# Fitting an antibody Fv to a cysteine methyltransferase

The target is a cysteine methyltransferase from Actinomycetota.

Target sequence: MTSVDVVDRIPPGRVMACGDIAEWLGAGGPRQVGTALARYGGAVAWWRVVRSDGGFLAGHEREALANYREEGTPLRPDGGRIDMARARWWPPEDSTAE

Starting antibody, heavy chain (HC) and light chain (LC), each numbered sequentially: VH: QVQLKESGPGLVAPSQSLSITCTVSGFSLTSPFHHWVRQPPGKGLEWLGVISSDGETIYNSALMSRVSISKDNSKSQVFLKMKSLQTDDTAMYYCARPSDRPSPPDDNIAYWGQGTSVTVSS VL: QAVVTQESALTTSPGETVTLTCRSSTGIRKKRSSVNWVQEKPDHLFTGLIGGTNNRVPGVPARFSGSLIGDKAALTITGAQTEDEAIYFCALLIDDDTVFGGGTKLTVL

Structure prediction before any mutation:
Amino acid sequence: MTSVDVVDRIPPGRVMACGDIAEWLGAGGPRQVGTALARYGGAVAWWRVVRSDGGFLAGHEREALANYREEGTPLRPDGGRIDMARARWWPPEDSTAE
Amino acid sequence: QVQLKESGPGLVAPSQSLSITCTVSGFSLTSPFHHWVRQPPGKGLEWLGVISSDGETIYNSALMSRVSISKDNSKSQVFLKMKSLQTDDTAMYYCARPSDRPSPPDDNIAYWGQGTSVTVSS
Amino acid sequence: QAVVTQESALTTSPGETVTLTCRSSTGIRKKRSSVNWVQEKPDHLFTGLIGGTNNRVPGVPARFSGSLIGDKAALTITGAQTEDEAIYFCALLIDDDTVFGGGTKLTVL
């Protein structure tokens, strides 16, 4: 299972940090996860992967924000980052189904 | 505008190591990715790996034990090293990189160097 | 592991529309597909045309477009030009490896 497989499972309106993905996979670190996902670009829901502080993908904030509005993703009051307390998601342990 | 130029040894003996340098000019030093790709004579392209702006690497899973990619941002250079070369490692070797900040985010393989020929012969 | 297959050769004429295809032995997943198209001209002159399945590289003529058609990736040249005679490679991102197809030689007569 790869970082892309984890991202495909994140529901609309929810997010994971790169470090969460690395921890769930049990391998690599947040930078390596970010590097692998960046190569997929628009082929993955890249906006659902954020910094641990809820920061958006640098250089793509406008595109990310449009997706958050469409999906109803909780934002902090300033609108500049994700409300991680409400939006952070973690895959179920027995998630071997598609 | 953007230019990549590979420089390598030309001829390598079997079982020896290969080092190739890609010198990059005409764009930002914070380039997100640099790829290495090779093409054996009369055959198709084979991807060797990629290095990110942060120095993180991903290698072709079939070759990862023999391939190493590194860079020196101060010299605008990216390096390919391969060990334990055999005659079937004979190829043209290319470095390549994406366009600047595509939208949406994308690792396209936009700009390629002219390539450098490496022959592995005893 | 995965094999990426392209037509070995295609012939078209100036002004015609031609479509090149790219297929993976493990299938192309629409949600996870990231397809690159690269052009090779003599002598070993490589340039990227399309990334992310359908995003033209800046400076690439508008006649080049990328898409997914059924279980294949496609590069369409609308109104082919004589200078489009070249070898075209697709590349797929499969389990974090980039995998190139064998290339299609396009002849424009």

Every structure and outcome described here comes from computation, not measurement, and remains a plausible but untested prediction.

## The CDR-H2 base, the CDR-H3 tip and the light-chain side

The first variant, HC Val50Tyr, is computed to be strongly unfavorable against the starting design, which therefore stays the working design. HC Val50 lies in CDR-H2, where its small nonpolar side chain rests against target Arg39. With Tyr there, the prediction no longer settles on a credible bound arrangement, so no new contacts can be read. The likeliest reason is size: Tyr is much bulkier than Val.

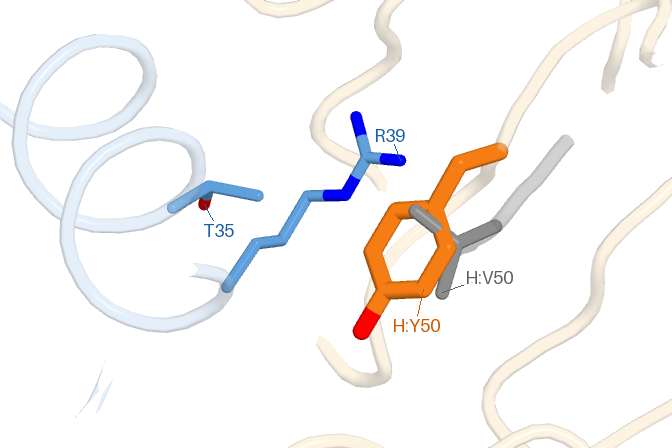
HC Val50Tyr, with the old side chain in gray, the new one in orange and target residues Thr35 and Arg39 in blue. Each close-up shows one of several predicted models, with close polar atoms joined by dashes; the description keeps to bonds found in a majority of the models.

Next comes the double replacement HC Ser103Pro/LC Arg32Gln, computed to be neutral; the working design is unchanged. In CDR-H3, HC Ser103 only grazes target Glu63, and Pro103 holds no lasting contact. In CDR-L1, LC Arg32 forms a salt bridge with target Asp8, while Gln32 makes only light contact with Val4, Asp5 and Tyr40. HC Pro105 also loses its contact with His60. Gln carries no charge to pair with Asp8, yet the contacts do not explain why the overall result holds level.

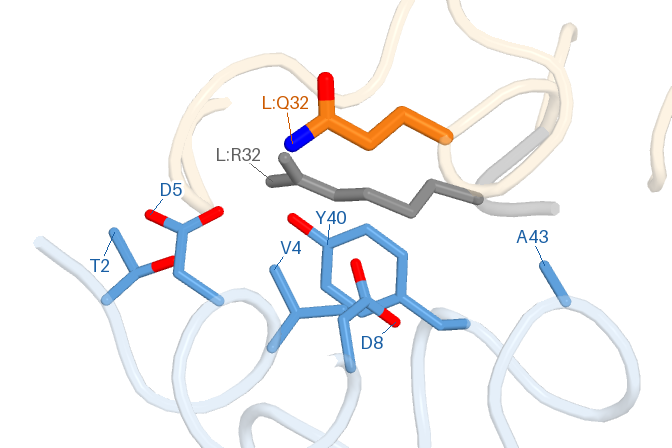
LC Arg32Gln, shown with target residues Thr2, Val4, Asp5, Asp8, Tyr40 and Ala43.

HC Pro104Tyr, also in CDR-H3, is likewise computed to be neutral, and it is not carried forward. Pro104 has only marginal contact with the target, whereas Tyr104 lies against target Ala38, Trp46 and His60. In exchange, HC Pro105 gives up His60, and HC Asp107 gives up its salt bridge with Arg39. The new aromatic contacts may simply offset those losses.

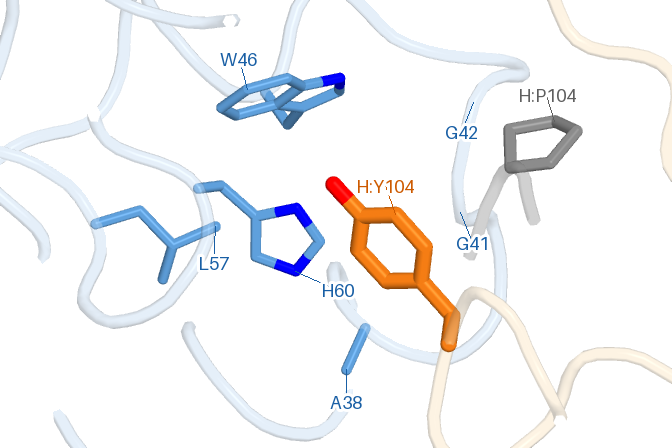
HC Pro104Tyr, with the old binder laid onto the new pose and target residues Ala38, Gly41, Gly42, Trp46, Leu57 and His60 shown.

On the light chain, LC Leu93Phe is computed to be strongly unfavorable, so the working design keeps Leu. This CDR-L3 residue sits against target Arg39 and Tyr40. Once Phe replaces it, no trustworthy placement of the antibody emerges, and the contacts cannot be compared. A larger, aromatic side chain may be hard to accommodate here.

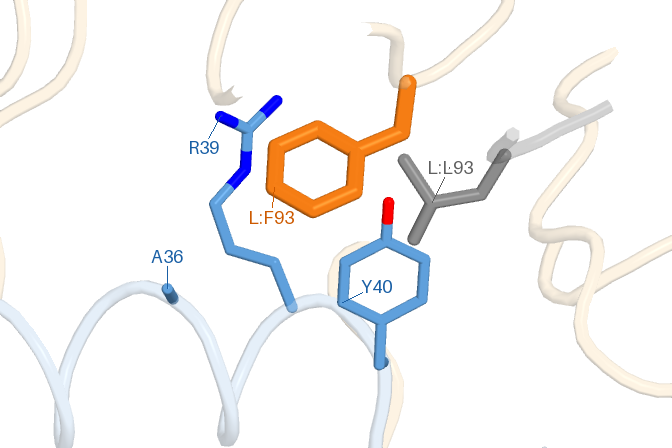
LC Leu93Phe, shown with target residues Ala36, Arg39 and Tyr40.

## Acid, proline and valine around the heavy-chain loops

The paired variant HC Thr57Asp/HC Asp107His is computed to be unfavorable, and neither replacement is kept. HC Thr57, in CDR-H2, lightly touches target Gln32; Asp57 has no stable partner. HC Asp107, in CDR-H3, forms a salt bridge with Arg39, whereas His107 makes only slight contact with Ala38 and Arg39. HC Asp106 does gain a hydrogen bond to the backbone of Gly42. Losing an acid opposite a basic residue is a plausible cost, but the pair does not show which replacement is responsible.

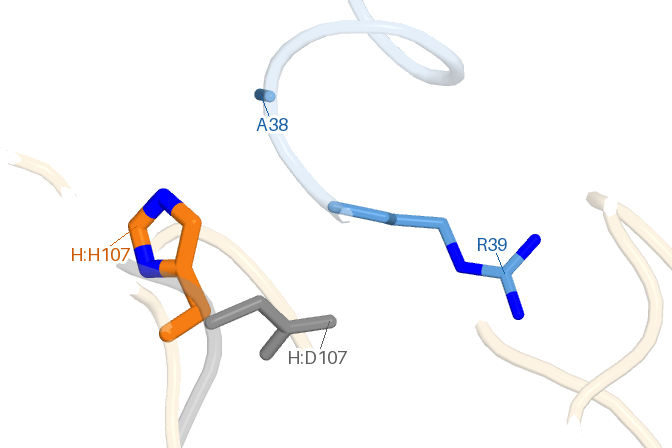
HC Asp107His, shown with target residues Ala38 and Arg39.

HC Pro102Asp is computed to be neutral and leaves the working design as it is. Pro102, in CDR-H3, meets only the edge of target His60, and Asp102 finds no lasting contact at all. With so little interaction to lose, a small effect is unsurprising.

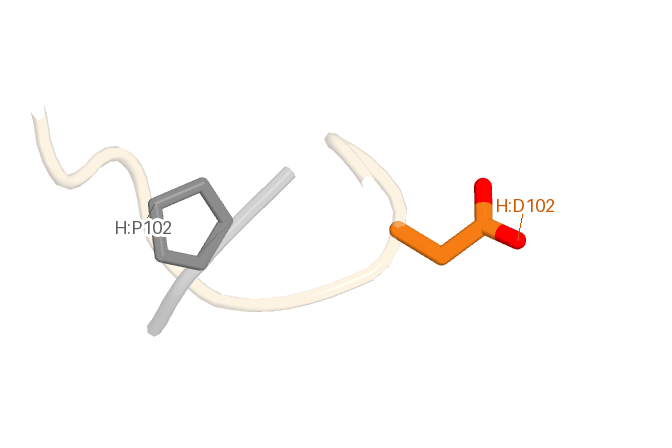
HC Pro102Asp, with the old binder laid onto the new pose and no target residue close enough to be drawn.

A second replacement at the CDR-H2 valine, HC Val50Gln, is computed to be strongly unfavorable, and Val50 remains. As with Tyr, the contact with target Arg39 gives way to a prediction with no dependable bound arrangement. Gln is polar and Tyr aromatic, but both are larger than Val, so limited room remains the simplest shared inference.

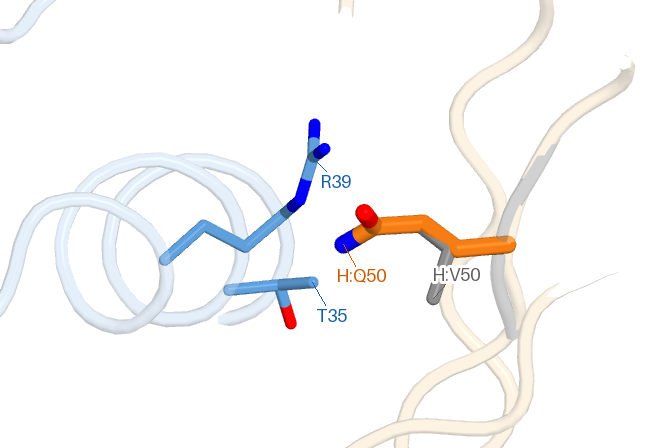
HC Val50Gln, laid onto the earlier design's pose, with target residues Thr35 and Arg39 shown.

## CDR-H1 and CDR-L1 over the Arg39–Tyr40 surface

HC Phe33Leu is computed to be favorable and joins the working design. In CDR-H1, both Phe and Leu lie against target Ala38 and Arg39, so the main contact survives a change from an aromatic ring to a smaller aliphatic chain. Elsewhere, HC Ile58 loses Ala36, and LC Asp96 loses two hydrogen bonds to Tyr40. The listed contacts therefore do not account for the gain; a better fit of the smaller side chain is only a possibility.

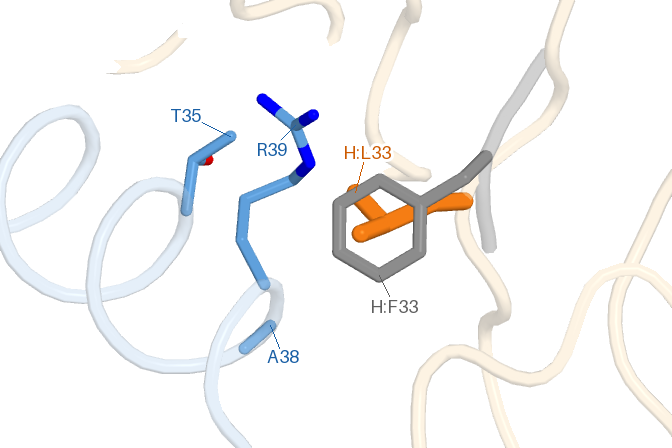
HC Phe33Leu, shown with target residues Thr35, Ala38 and Arg39.

With HC Leu33 in place, LC Ser34Val is computed to be favorable too, and it is carried forward. LC Ser34, in CDR-L1, has only faint contact with target Arg39 and Tyr40. Val34 settles firmly against Tyr40. A nonpolar side chain plausibly suits the face of this aromatic residue better than a small polar one.

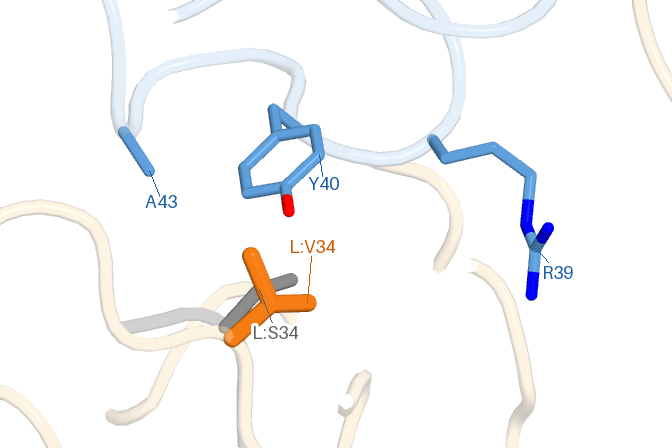
LC Ser34Val, shown with target residues Arg39, Tyr40 and Ala43.

## The CDR-H2 acid, its neighbors and the CDR-L3 edge

The double replacement HC Glu56Asp/LC Thr98Gln is computed to be favorable, and both changes enter the working design. In CDR-H2, HC Glu56 contacts target Arg31 and Gln32 and hydrogen-bonds to Gln32; Asp56 keeps all of this and adds a hydrogen bond to Thr35. The backbone of HC Gly55 also gains a hydrogen bond to Arg31. In CDR-L3, LC Thr98 trades its hydrogen bond to Arg39 for a looser contact as Gln, and HC Val50 loses its contact with Arg39. The shorter acid may fit the polar cluster better, but this pair alone cannot assign the credit.

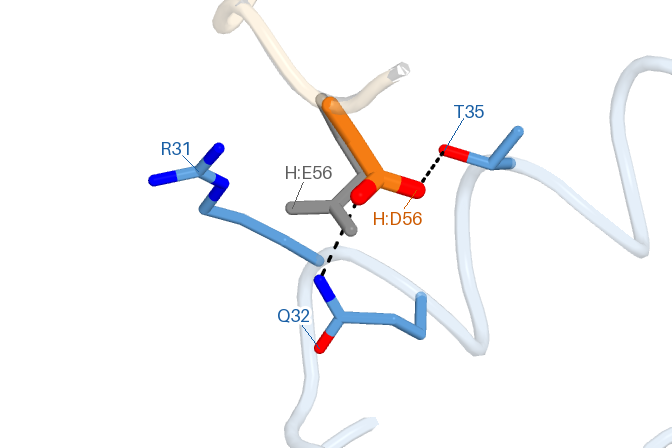
HC Glu56Asp, shown with target residues Arg31, Gln32 and Thr35.

HC Arg101Lys is computed to be neutral against this updated working design, which keeps Arg. Both side chains lie against target Gly59 from CDR-H3. The replacement preserves positive charge and a long, flexible chain, which is consistent with the level result.

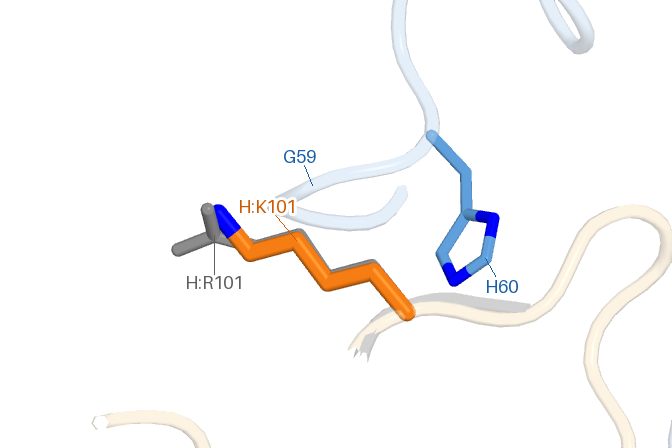
HC Arg101Lys, shown with target residues Gly59 and His60.

HC Gly55Ser/LC Val34Ile is computed to be unfavorable, and the working design retains Gly55 and Val34. HC Ser55 loses the backbone hydrogen bond to target Arg31 and keeps only slight contact with it. LC Ile34 still lies against Tyr40, as Val34 does. HC Asp56 gains contact with Thr35 and LC Lys31 a salt bridge with Asp8, while HC Pro105 loses Gly41 and LC Arg32 loses Tyr40. The missing hydrogen bond may matter, but the two replacements are not separated.

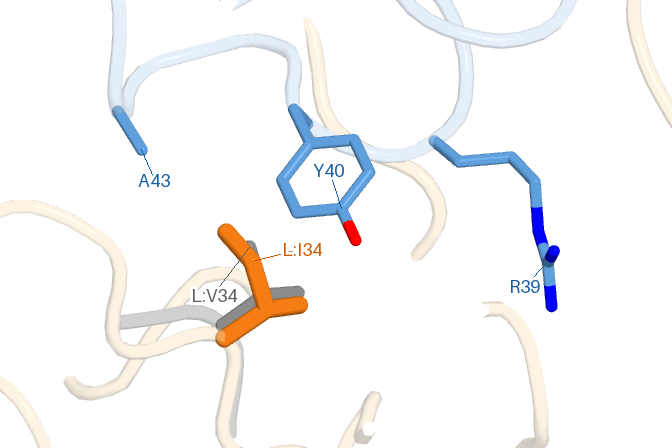
LC Val34Ile, shown with target residues Arg39, Tyr40 and Ala43.

LC Leu93Tyr revisits CDR-L3 and is computed to be strongly unfavorable; Leu93 stays. Here Tyr still contacts target Arg39 and Tyr40. There are even new salt bridges, from LC Lys31 to Asp8 and from LC Asp96 to Arg39, and HC Pro105 gains Leu57. Against these, HC Trp47 loses Arg39, HC Pro105 loses Gly41 and LC Arg32 loses Tyr40. The contact changes do not clearly explain so large a penalty, though Tyr, like Phe, is a bulkier aromatic than Leu.

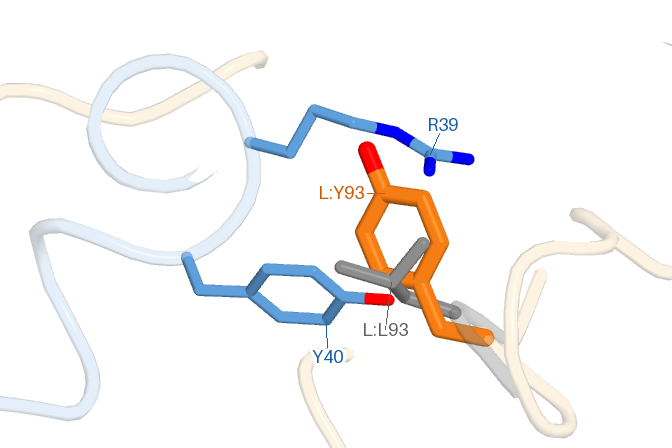
LC Leu93Tyr, shown with target residues Arg39 and Tyr40.

HC Asp56Glu, tested with LC Gln98 held in place, is computed to be unfavorable, so Asp56 remains. Glu56 gains a salt bridge with target Arg31 and contact with Thr35, but loses the hydrogen bonds to Gln32 and Thr35. HC Ser52 gains Thr35 and HC Val50 regains Arg39. The backbone hydrogen bonds from HC Gly55 to Arg31 and from HC Pro102 to His60 disappear, as does the contact of HC Ile58 with Arg39. The longer acid may disturb this polar network despite keeping its charge.

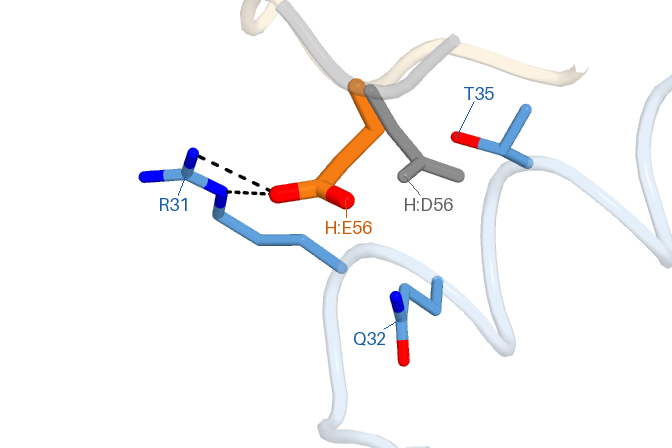
HC Asp56Glu, shown with target residues Arg31, Gln32 and Thr35.

HC Ser103Pro/HC Pro104Leu is computed to be strongly unfavorable, and neither replacement is adopted. In the working design, CDR-H3 residue Ser103 hydrogen-bonds to target Glu63 and Pro104 lies against Gly42. Pro103 only skims His60 and Glu63, while Leu104 barely reaches His60. HC Arg101 loses Gly59 and the backbone of HC Pro102 loses its hydrogen bond to His60, outweighing in number the new contacts of HC Asp56 with Thr35 and HC Pro105 with Leu57. Pro cannot replace the hydroxyl of Ser, a plausible part of the cost, but the pair leaves the blame shared.

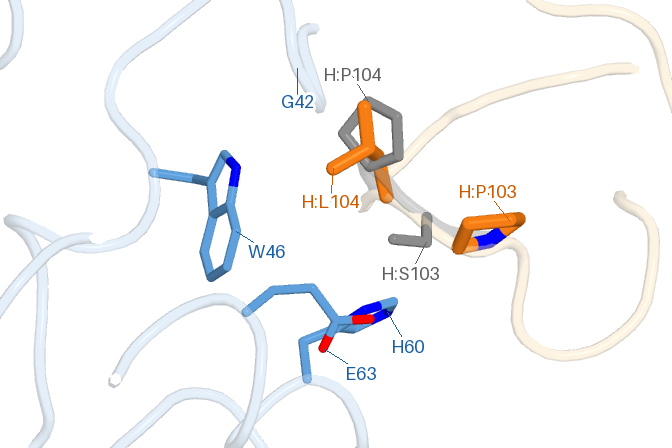
HC Ser103Pro and HC Pro104Leu, shown with target residues Gly42, Trp46, His60 and Glu63.

## The assembled interface and what the target wants

The best design overall is the working design carrying HC Phe33Leu, LC Ser34Val, HC Glu56Asp and LC Thr98Gln. It is computed to be strongly favorable relative to the start.

Final antibody, HC and LC: VH: QVQLKESGPGLVAPSQSLSITCTVSGFSLTSPLHHWVRQPPGKGLEWLGVISSDGDTIYNSALMSRVSISKDNSKSQVFLKMKSLQTDDTAMYYCARPSDRPSPPDDNIAYWGQGTSVTVSS VL: QAVVTQESALTTSPGETVTLTCRSSTGIRKKRSVVNWVQEKPDHLFTGLIGGTNNRVPGVPARFSGSLIGDKAALTITGAQTEDEAIYFCALLIDDDQVFGGGTKLTVL

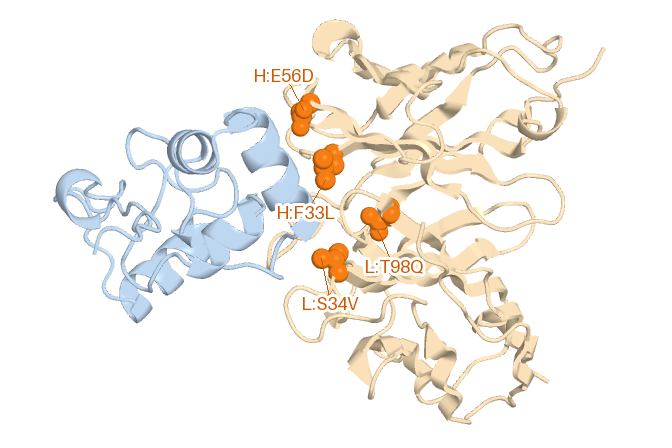
The whole final complex, with the target in pale blue, the binder in pale orange and the side chains that differ from the start as orange spheres.

The predictions favor compact, nonpolar side chains around target Arg39 and Tyr40: Leu at HC 33, Val at HC 50, and Val at LC 34 in preference to Ser. Leu is the side chain to keep at LC 93, where both Phe and Tyr fare much worse. At HC 50, both Tyr and Gln are best avoided. Ile at LC 34 remains unresolved, because it is tried only alongside HC Gly55Ser.

Near target Arg31, Gln32 and Thr35, the predictions favor Asp over Glu at HC 56, at least with Gln at LC 98. Acidity alone is not enough; length appears to matter. The separate value of LC Gln98 is unknown. Keeping HC Gly55, whose backbone reaches Arg31, is the cautious choice.

Along CDR-H3, a positive side chain suits HC 101, where Arg and Lys perform alike beside Gly59. HC 102 tolerates Asp, and HC 104 tolerates Tyr, though both are tested only in the starting design. Pro at HC 103 together with Leu at HC 104 is a combination to avoid. An acid at HC 107 is worth keeping with some doubt, since its replacement is never tested alone. The same caution applies to LC Arg32, which faces target Asp5 and Asp8 in the final complex: its charge suits them, but its individual importance is not established.